Substitutions in a minibinder against a sigma-70 region 4 protein

The target is an RNA polymerase sigma-70 region 4 domain-containing protein from a Planctomycetaceae bacterium.

Target sequence: MRLEQFTQIDPEVGDTIFKTHGLTYLERETVRLLFGLCGGYRKTREEITQYLGVSIDQVRLLEANAARKLKDVIV

Starting minibinder sequence: SSEDDEEAFGGLSEEQWDRLDAALNAMENAGDEESARAFIEAIRKIAEETGNEQLLKYAGIGESYLKKIRESQ

Computed backbone of the complex, before any changes:
């Protein structure tokens, strides 16, 4: 699981990495909610659609694009 | 998991990913009818270039979303 690696680092370090690799606001929020990175419970993709006001397909695209942007960091 | 995501969006070149990224960014920042239409068209065009049926599905759902934006104006 590529993006789950960010559950193992300090959230502030993760946020800095997201911003320096060009993740947009929605991309950062999607990743944070999927993996509970800001001290909350993980949300399903369906729950994220309600929380962010986006479609389930947009959530999947945001997730995929975030993973692409973070490819060099995640192993 | 990541294998499912890779399969769903497989076959995109780096250039196609850059176009998709730009469309997502535009939709996120504006959220108006024009941005929504550009997002849908970018997805449809990439789907036609790659033959990716998941992207065609996403374009159709985006058209429904565009209709909702028009109704809110």
């Amino acid at each position: 699981m590529r993006l789950e690696q960010f559950t193992q680092i300090d959230p502030e370090v993760g946020d800095t990495i997201f911003k320096t690799h060009g993740l947009t606001y929605l991309e950062r929020e999607t990743v944070r909610l999927l993996f509970g990175l800001c001290g909350g419970y993980r949300k399903t993709r369906e729950e994220i659609t309600q929380y962010l006001g986006v479609s389930i397909d947009q959530v999947r695209l945001l997730e995929a694009n975030a993973a692409r942007k973070l490819k060099d960091v995640i192993v | 998991s990541s294998e499912d995501d890779e399969e769903a969006f497989g076959g995109l070149s780096e250039e196609q990913w850059d176009r998709l990224d730009a469309a997502l960014n535009a939709m996120e920042n504006a959220g108006d009818e024009e941005s929504a239409r550009a997002f849908i068209e970018a997805i449809r065009k990439i789907a036609e270039e790659t033959g990716n049926e998941q992207l065609l599905k996403y374009a159709g759902i985006g058209e429904s979303y565009l209709k909702k934006i028009r109704e809110s104006q």

Computation, rather than experiment, underlies every structure and every effect on binding described here.

Trial 1 changes binder aspartate 21 to tyrosine, and the modelled complex seems more tightly bound. The starting design has no reliable placement on the target, whereas Tyr21, in helix 2, rests against target Thr24, Asn65 and Lys69 and hydrogen-bonds to that lysine. Its broad ring and polar hydroxyl may help seat the binder. This variant becomes the template, the best design so far, on which substitutions are made.

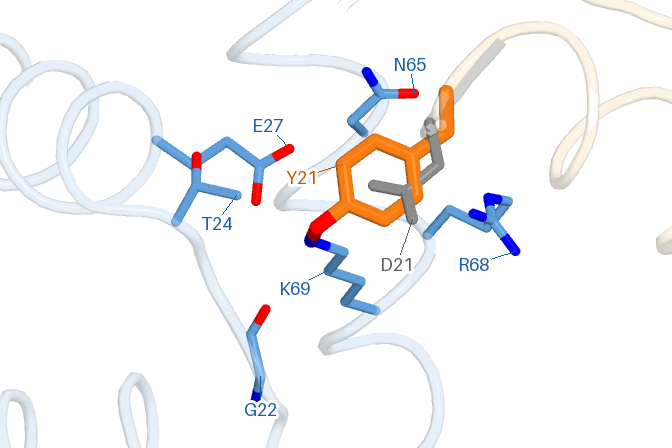
Aspartate 21 to tyrosine near target Thr24, Asn65 and Lys69, with the old side chain gray, the new one orange and target residues blue. In every panel, a dashed line is a polar contact in that particular model; some don't hold up in repeat predictions, and the text doesn't count them.

Trial 2 changes binder serine 35 to alanine, and predicted affinity is reduced. Ser35, in helix 3, has no consistent contact with the target, yet the variant loses its well-defined placement. The contacts do not explain this, and Ser35 stays.

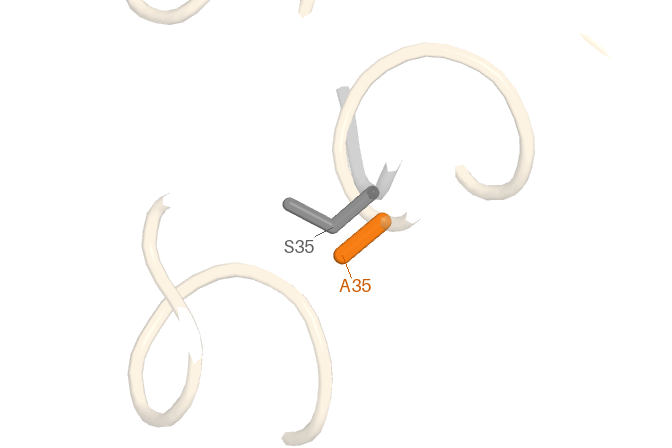
Serine 35 to alanine, with no target residue close enough to draw.

Trial 3 changes binder lysine 57 to arginine and tyrosine 58 to phenylalanine. Versus the template, this variant is probably much the weaker binder. Both original residues address target Asp57 from helix 4, Lys57 through a salt bridge and Tyr58 through packing. Although the substitutions preserve the positive charge and the aromatic ring, no clear binding mode emerges. Their effects cannot be separated, and neither is kept.

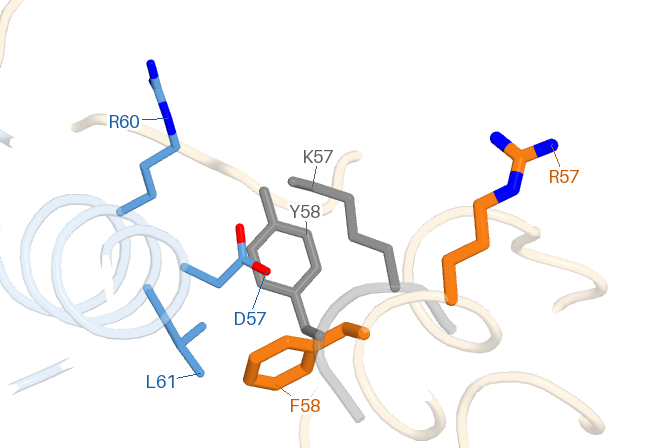
Lysine 57 to arginine and tyrosine 58 to phenylalanine, overlaid on the template's pose near target Asp57, Arg60 and Leu61.

Trial 4 changes binder asparagine 25 to serine and isoleucine 61 to serine, and the variant is predicted to bind far less strongly. Asn25 only grazes target Thr24, while Ile61, in helix 4, lies against target Asp57, Gln58 and Leu61. Losing that branched nonpolar side chain plausibly explains the variant's uncertain placement, although position 25 may contribute. The template stands.

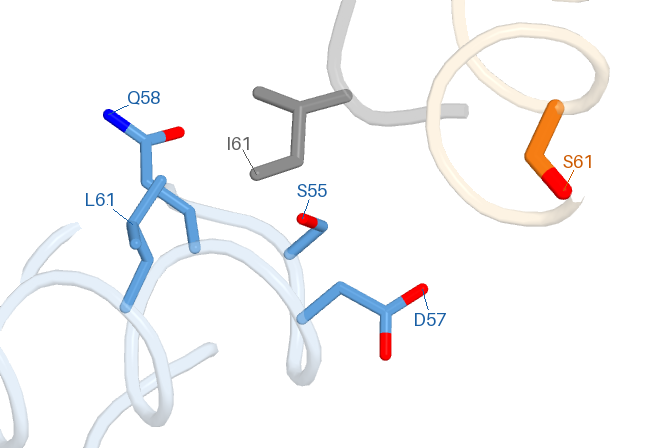
Isoleucine 61 to serine, overlaid on the template's pose near target Asp57, Gln58 and Leu61.

Trial 5 changes binder phenylalanine 9 to glutamate and tyrosine 58 to arginine. The computed interaction loses much of its strength against the template. Phe9, in helix 1, covers target Leu61 and Ala64, and binder Tyr58 leans on target Asp57. With both rings replaced by charged groups, the binder has no dependable orientation. Glutamate is likely a poor match for the nonpolar patch, but its effect is not isolated, and both substitutions are dropped.

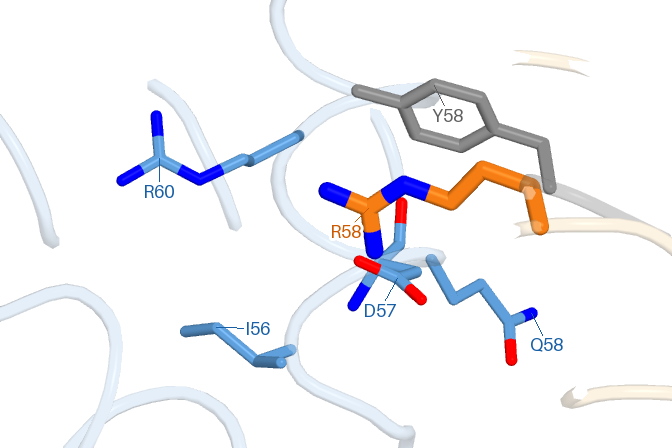
Tyrosine 58 to arginine, overlaid on the template's pose near target Asp57, Gln58 and Arg60.

Trial 6 changes binder glycine 10 to aspartate, and the variant is expected to bind worse than the template. Gly10 lies in the loop after helix 1 and makes no lasting target contact, and the variant cannot be placed reliably. The loop may need backbone angles that glycine adopts easily, though the contacts offer no explanation. Gly10 is retained.

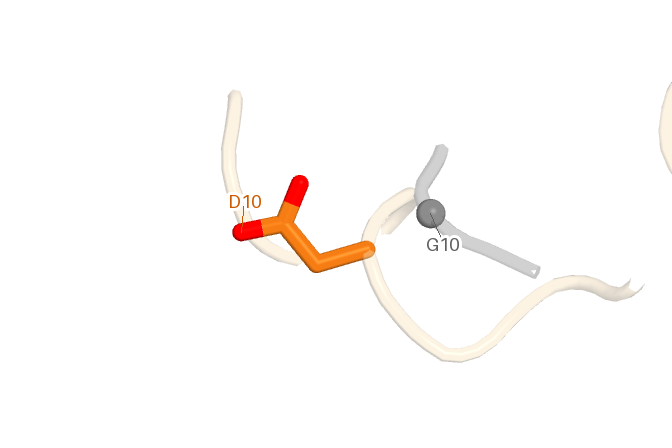
Glycine 10 to aspartate, with no target residue near enough to show.

Trial 7 changes binder aspartate 5 to tyrosine and tyrosine 21 to glutamate, and the modelled complex seems far more loosely bound. The substitutions remove the carboxylate that pairs with target Arg60 and the ring that meets target Thr24, Asn65 and Lys69. Either loss could account for the poorly defined complex that results. The template is unchanged.

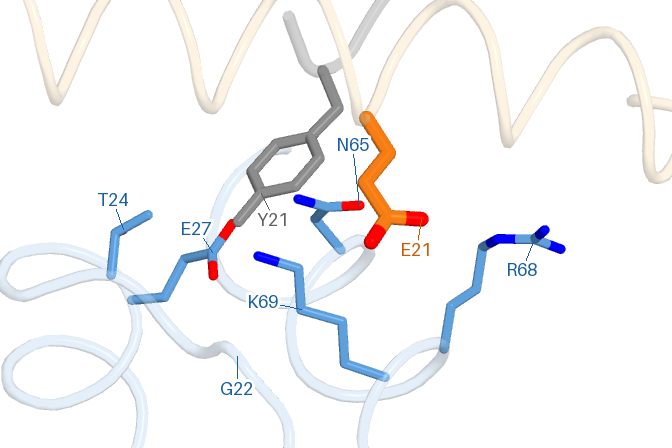
Tyrosine 21 to glutamate beside target Thr24, Glu27, Asn65 and Lys69.

Trial 8 changes binder isoleucine 61 to histidine, and predicted affinity is sharply reduced. Ile61 fits against target Asp57, Gln58 and Leu61, whereas the histidine variant finds no settled position. This single substitution shows that the site matters in its own right. A flat, polar imidazole probably substitutes poorly for an aliphatic group beside the target leucine, and Ile61 stays.

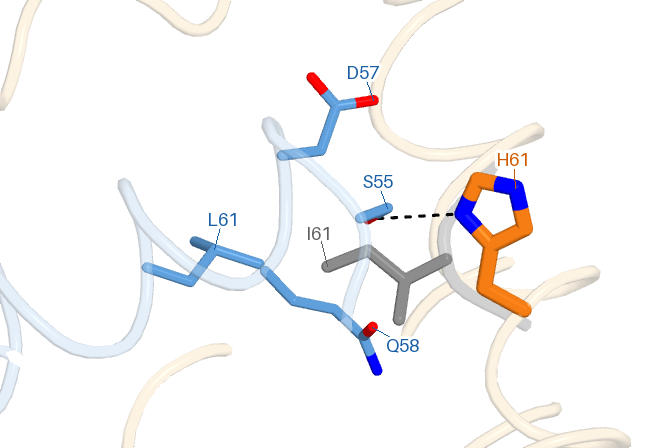
Isoleucine 61 to histidine beside target Ser55, Asp57, Gln58 and Leu61.

Trial 9 changes binder tyrosine 21 to aspartate and lysine 57 to glutamine. Versus the template, this variant is predicted to be much the stronger binder. Asp21 gives up the ring's packing for a hydrogen bond to target Asn65 and a salt bridge with target Lys69, despite lying near the similarly charged target Glu27. Gln57 replaces the salt bridge to target Asp57 with a hydrogen bond and close packing. Elsewhere, binder Trp17 gains contact with target Leu61 and Ala64, and binder Lys68 hydrogen-bonds to the backbone of target Gly53.

This variant becomes the template. Because position 21 has reverted, Gln57 is its only difference from the starting design and accounts for the gain over that design. The shorter, neutral amide may let the whole binding face seat better.

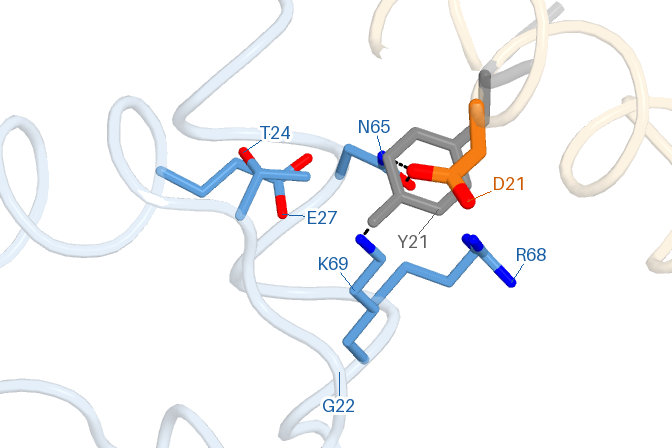
Tyrosine 21 to aspartate beside target Glu27, Asn65, Arg68 and Lys69.

Trial 10 changes binder serine 72 to alanine, and the variant is predicted to bind about as strongly. Neither side chain engages the target consistently from this end of helix 4, which fits the neutral result. The template keeps Ser72.

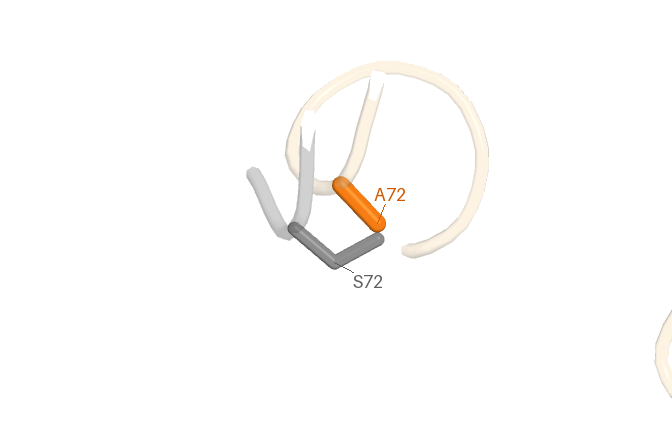
Serine 72 to alanine, with no target residue within drawing range.

Trial 11 changes binder glutamate 28 to valine and phenylalanine 39 to asparagine. The computed interaction loses a great deal of strength against the template. Glu28, in helix 2, lies along target Leu26 and hydrogen-bonds to target Gln58, while binder Phe39 reaches target Leu61 from helix 3. Valine's side chain cannot form that hydrogen bond, and asparagine lacks the ring's nonpolar surface. Either may explain why the variant has no clear docking position, and neither is kept.

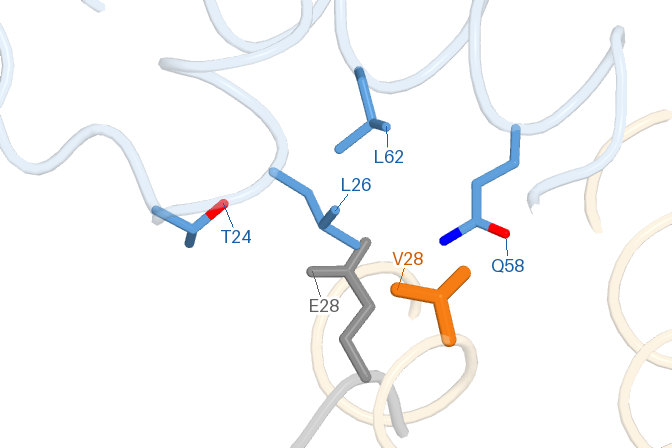
Glutamate 28 to valine, overlaid on the template's pose near target Leu26, Gln58 and Leu62.

Trial 12 changes binder glutamine 57 to serine, and the variant is expected to bind about as well as the template. Ser57 only brushes target Asp57, so the glutamine's hydrogen bond and packing appear dispensable. The gain in trial 9 may therefore owe more to removing lysine than to any contact specific to glutamine. Gln57 remains in the template.

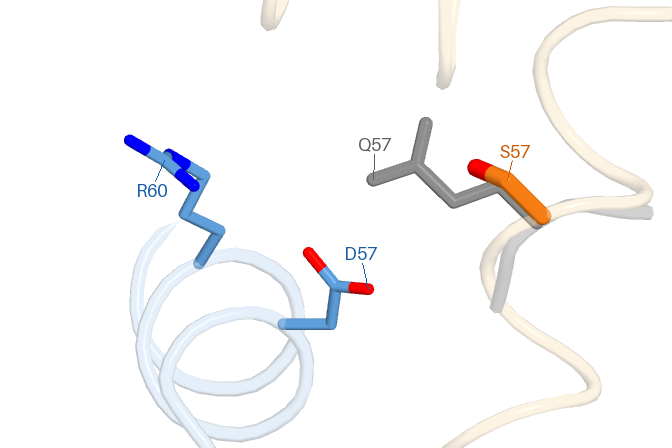
Glutamine 57 to serine beside target Asp57 and Arg60.

Trial 13 changes binder aspartate 21 to glutamate, and the modelled complex seems much more loosely bound. The binder shifts, and Glu21 holds none of the aspartate's contacts. Salt bridges from binder Glu14 to target Lys71 and from binder Asp18 to target Arg68 disappear, as does the packing of binder Gln57 against target Asp57. Since the charge is unchanged, the extra methylene is the likely cause. Asp21 stays.

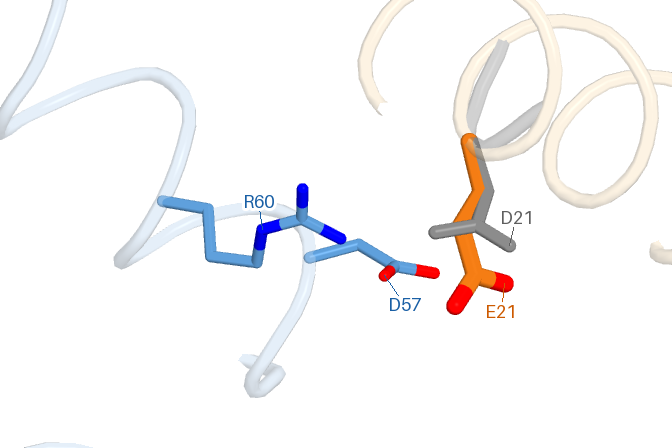
Aspartate 21 to glutamate, with the old binder overlaid on the new pose and target Asp57 and Arg60 drawn.

Trial 14 changes binder aspartate 21 to tyrosine, and predicted affinity is greatly reduced. The carboxylate that engages target Asn65 and Lys69 is gone, and the placement becomes uncertain. The same substitution helps in trial 1, where binder residue 57 is lysine, so its effect depends on a position in another helix. The two sites may jointly determine how the binder sits. The template keeps Asp21.

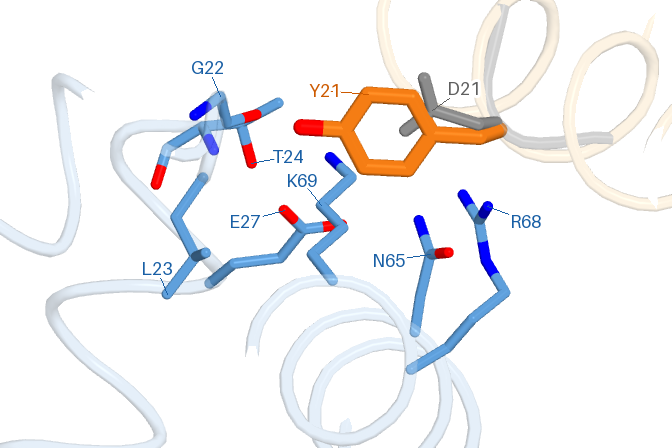
Aspartate 21 to tyrosine, overlaid on the template's pose near target Thr24, Asn65 and Lys69.

Trial 15 changes binder aspartate 21 to glutamate and tyrosine 65 to histidine. Versus the template, this variant is predicted to be by far the weaker binder. Here Glu21 keeps the links to target Asn65 and Lys69, remains near target Glu27 and adds a salt bridge with target Arg68, while binder Leu20 gains contact with target Leu61. However, His65 loses the tyrosine's hydrogen bond to target Gln58, and binder Gln57 no longer nestles against target Asp57. The added contacts apparently do not compensate. Since Glu21 alone is already costly, the share due to His65 is unclear, and neither is kept.

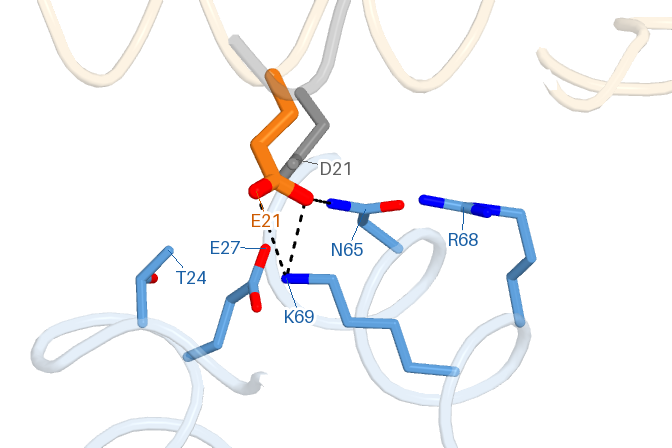
Aspartate 21 to glutamate beside target Glu27, Asn65, Arg68 and Lys69.

Trial 16 changes binder glutamate 28 to aspartate, and the variant is expected to bind far less strongly. Glu28 spans target Leu26 and Gln58, whereas the variant adopts no reliable bound arrangement. Aspartate keeps the charge but is probably too short to both lie along the leucine and reach the glutamine. Glu28 stays.

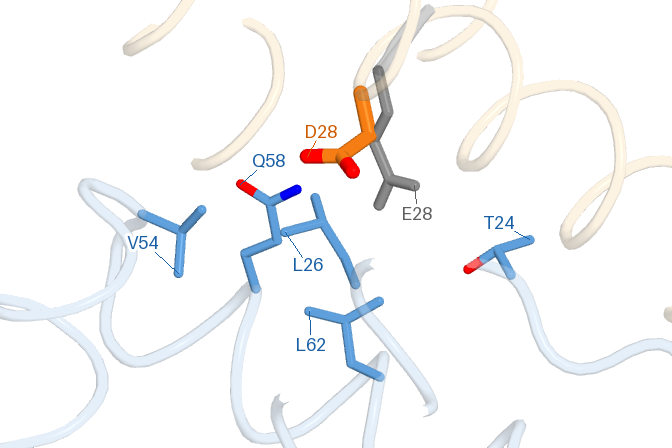
Glutamate 28 to aspartate, overlaid on the template's pose near target Thr24, Leu26 and Gln58.

The best design overall is that of trial 9. It differs from the start only by lysine 57 to glutamine, has a well-defined modelled interface and is predicted to bind far better.

Final sequence: SSEDDEEAFGGLSEEQWDRLDAALNAMENAGDEESARAFIEAIRKIAEETGNEQLLQYAGIGESYLKKIRESQ

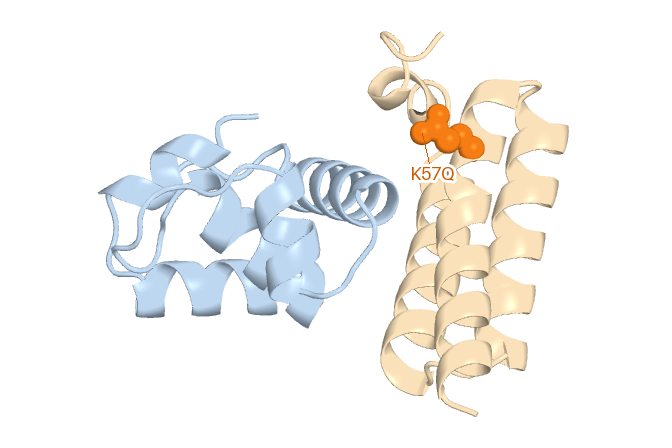
The final complex, with the target pale blue, the binder pale orange and the side chain from lysine 57 to glutamine as orange spheres.

The predictions favor a binder that surrounds target Leu61 with nonpolar side chains, here Phe9, Trp17, Leu24, Phe39 and Ile61, the first two also covering target Ala64. Around this core, binder acids meet the target's basic residues: Asp5 pairs with Arg60, Glu14 with Arg68 and Lys71, Asp18 with Arg68, and Asp21 with Lys69. Charge alone is not enough, since the binder fares best with the short aspartate at 21, which also bonds to target Asn65, and the longer glutamate at 28, which reaches target Leu26 and Gln58. Along helix 4, the favored design has Tyr58 against target Asp57, Tyr65 bonded to target Gln58 and Lys68 bonded to the backbone of target Gly53. Binder position 57 does best with a neutral polar residue, glutamine or serine, alongside Asp21.

The predictions disfavor binder Lys57 combined with Asp21, Tyr21 combined with Gln57, histidine at 61, and exchanging aspartate and glutamate at 21 or 28. Polar replacements for binder Phe9 and Phe39 also fare badly, though they are tested only in pairs of substitutions. Binder Gly10 and Ser35 are best retained even though neither makes a steady contact with the target.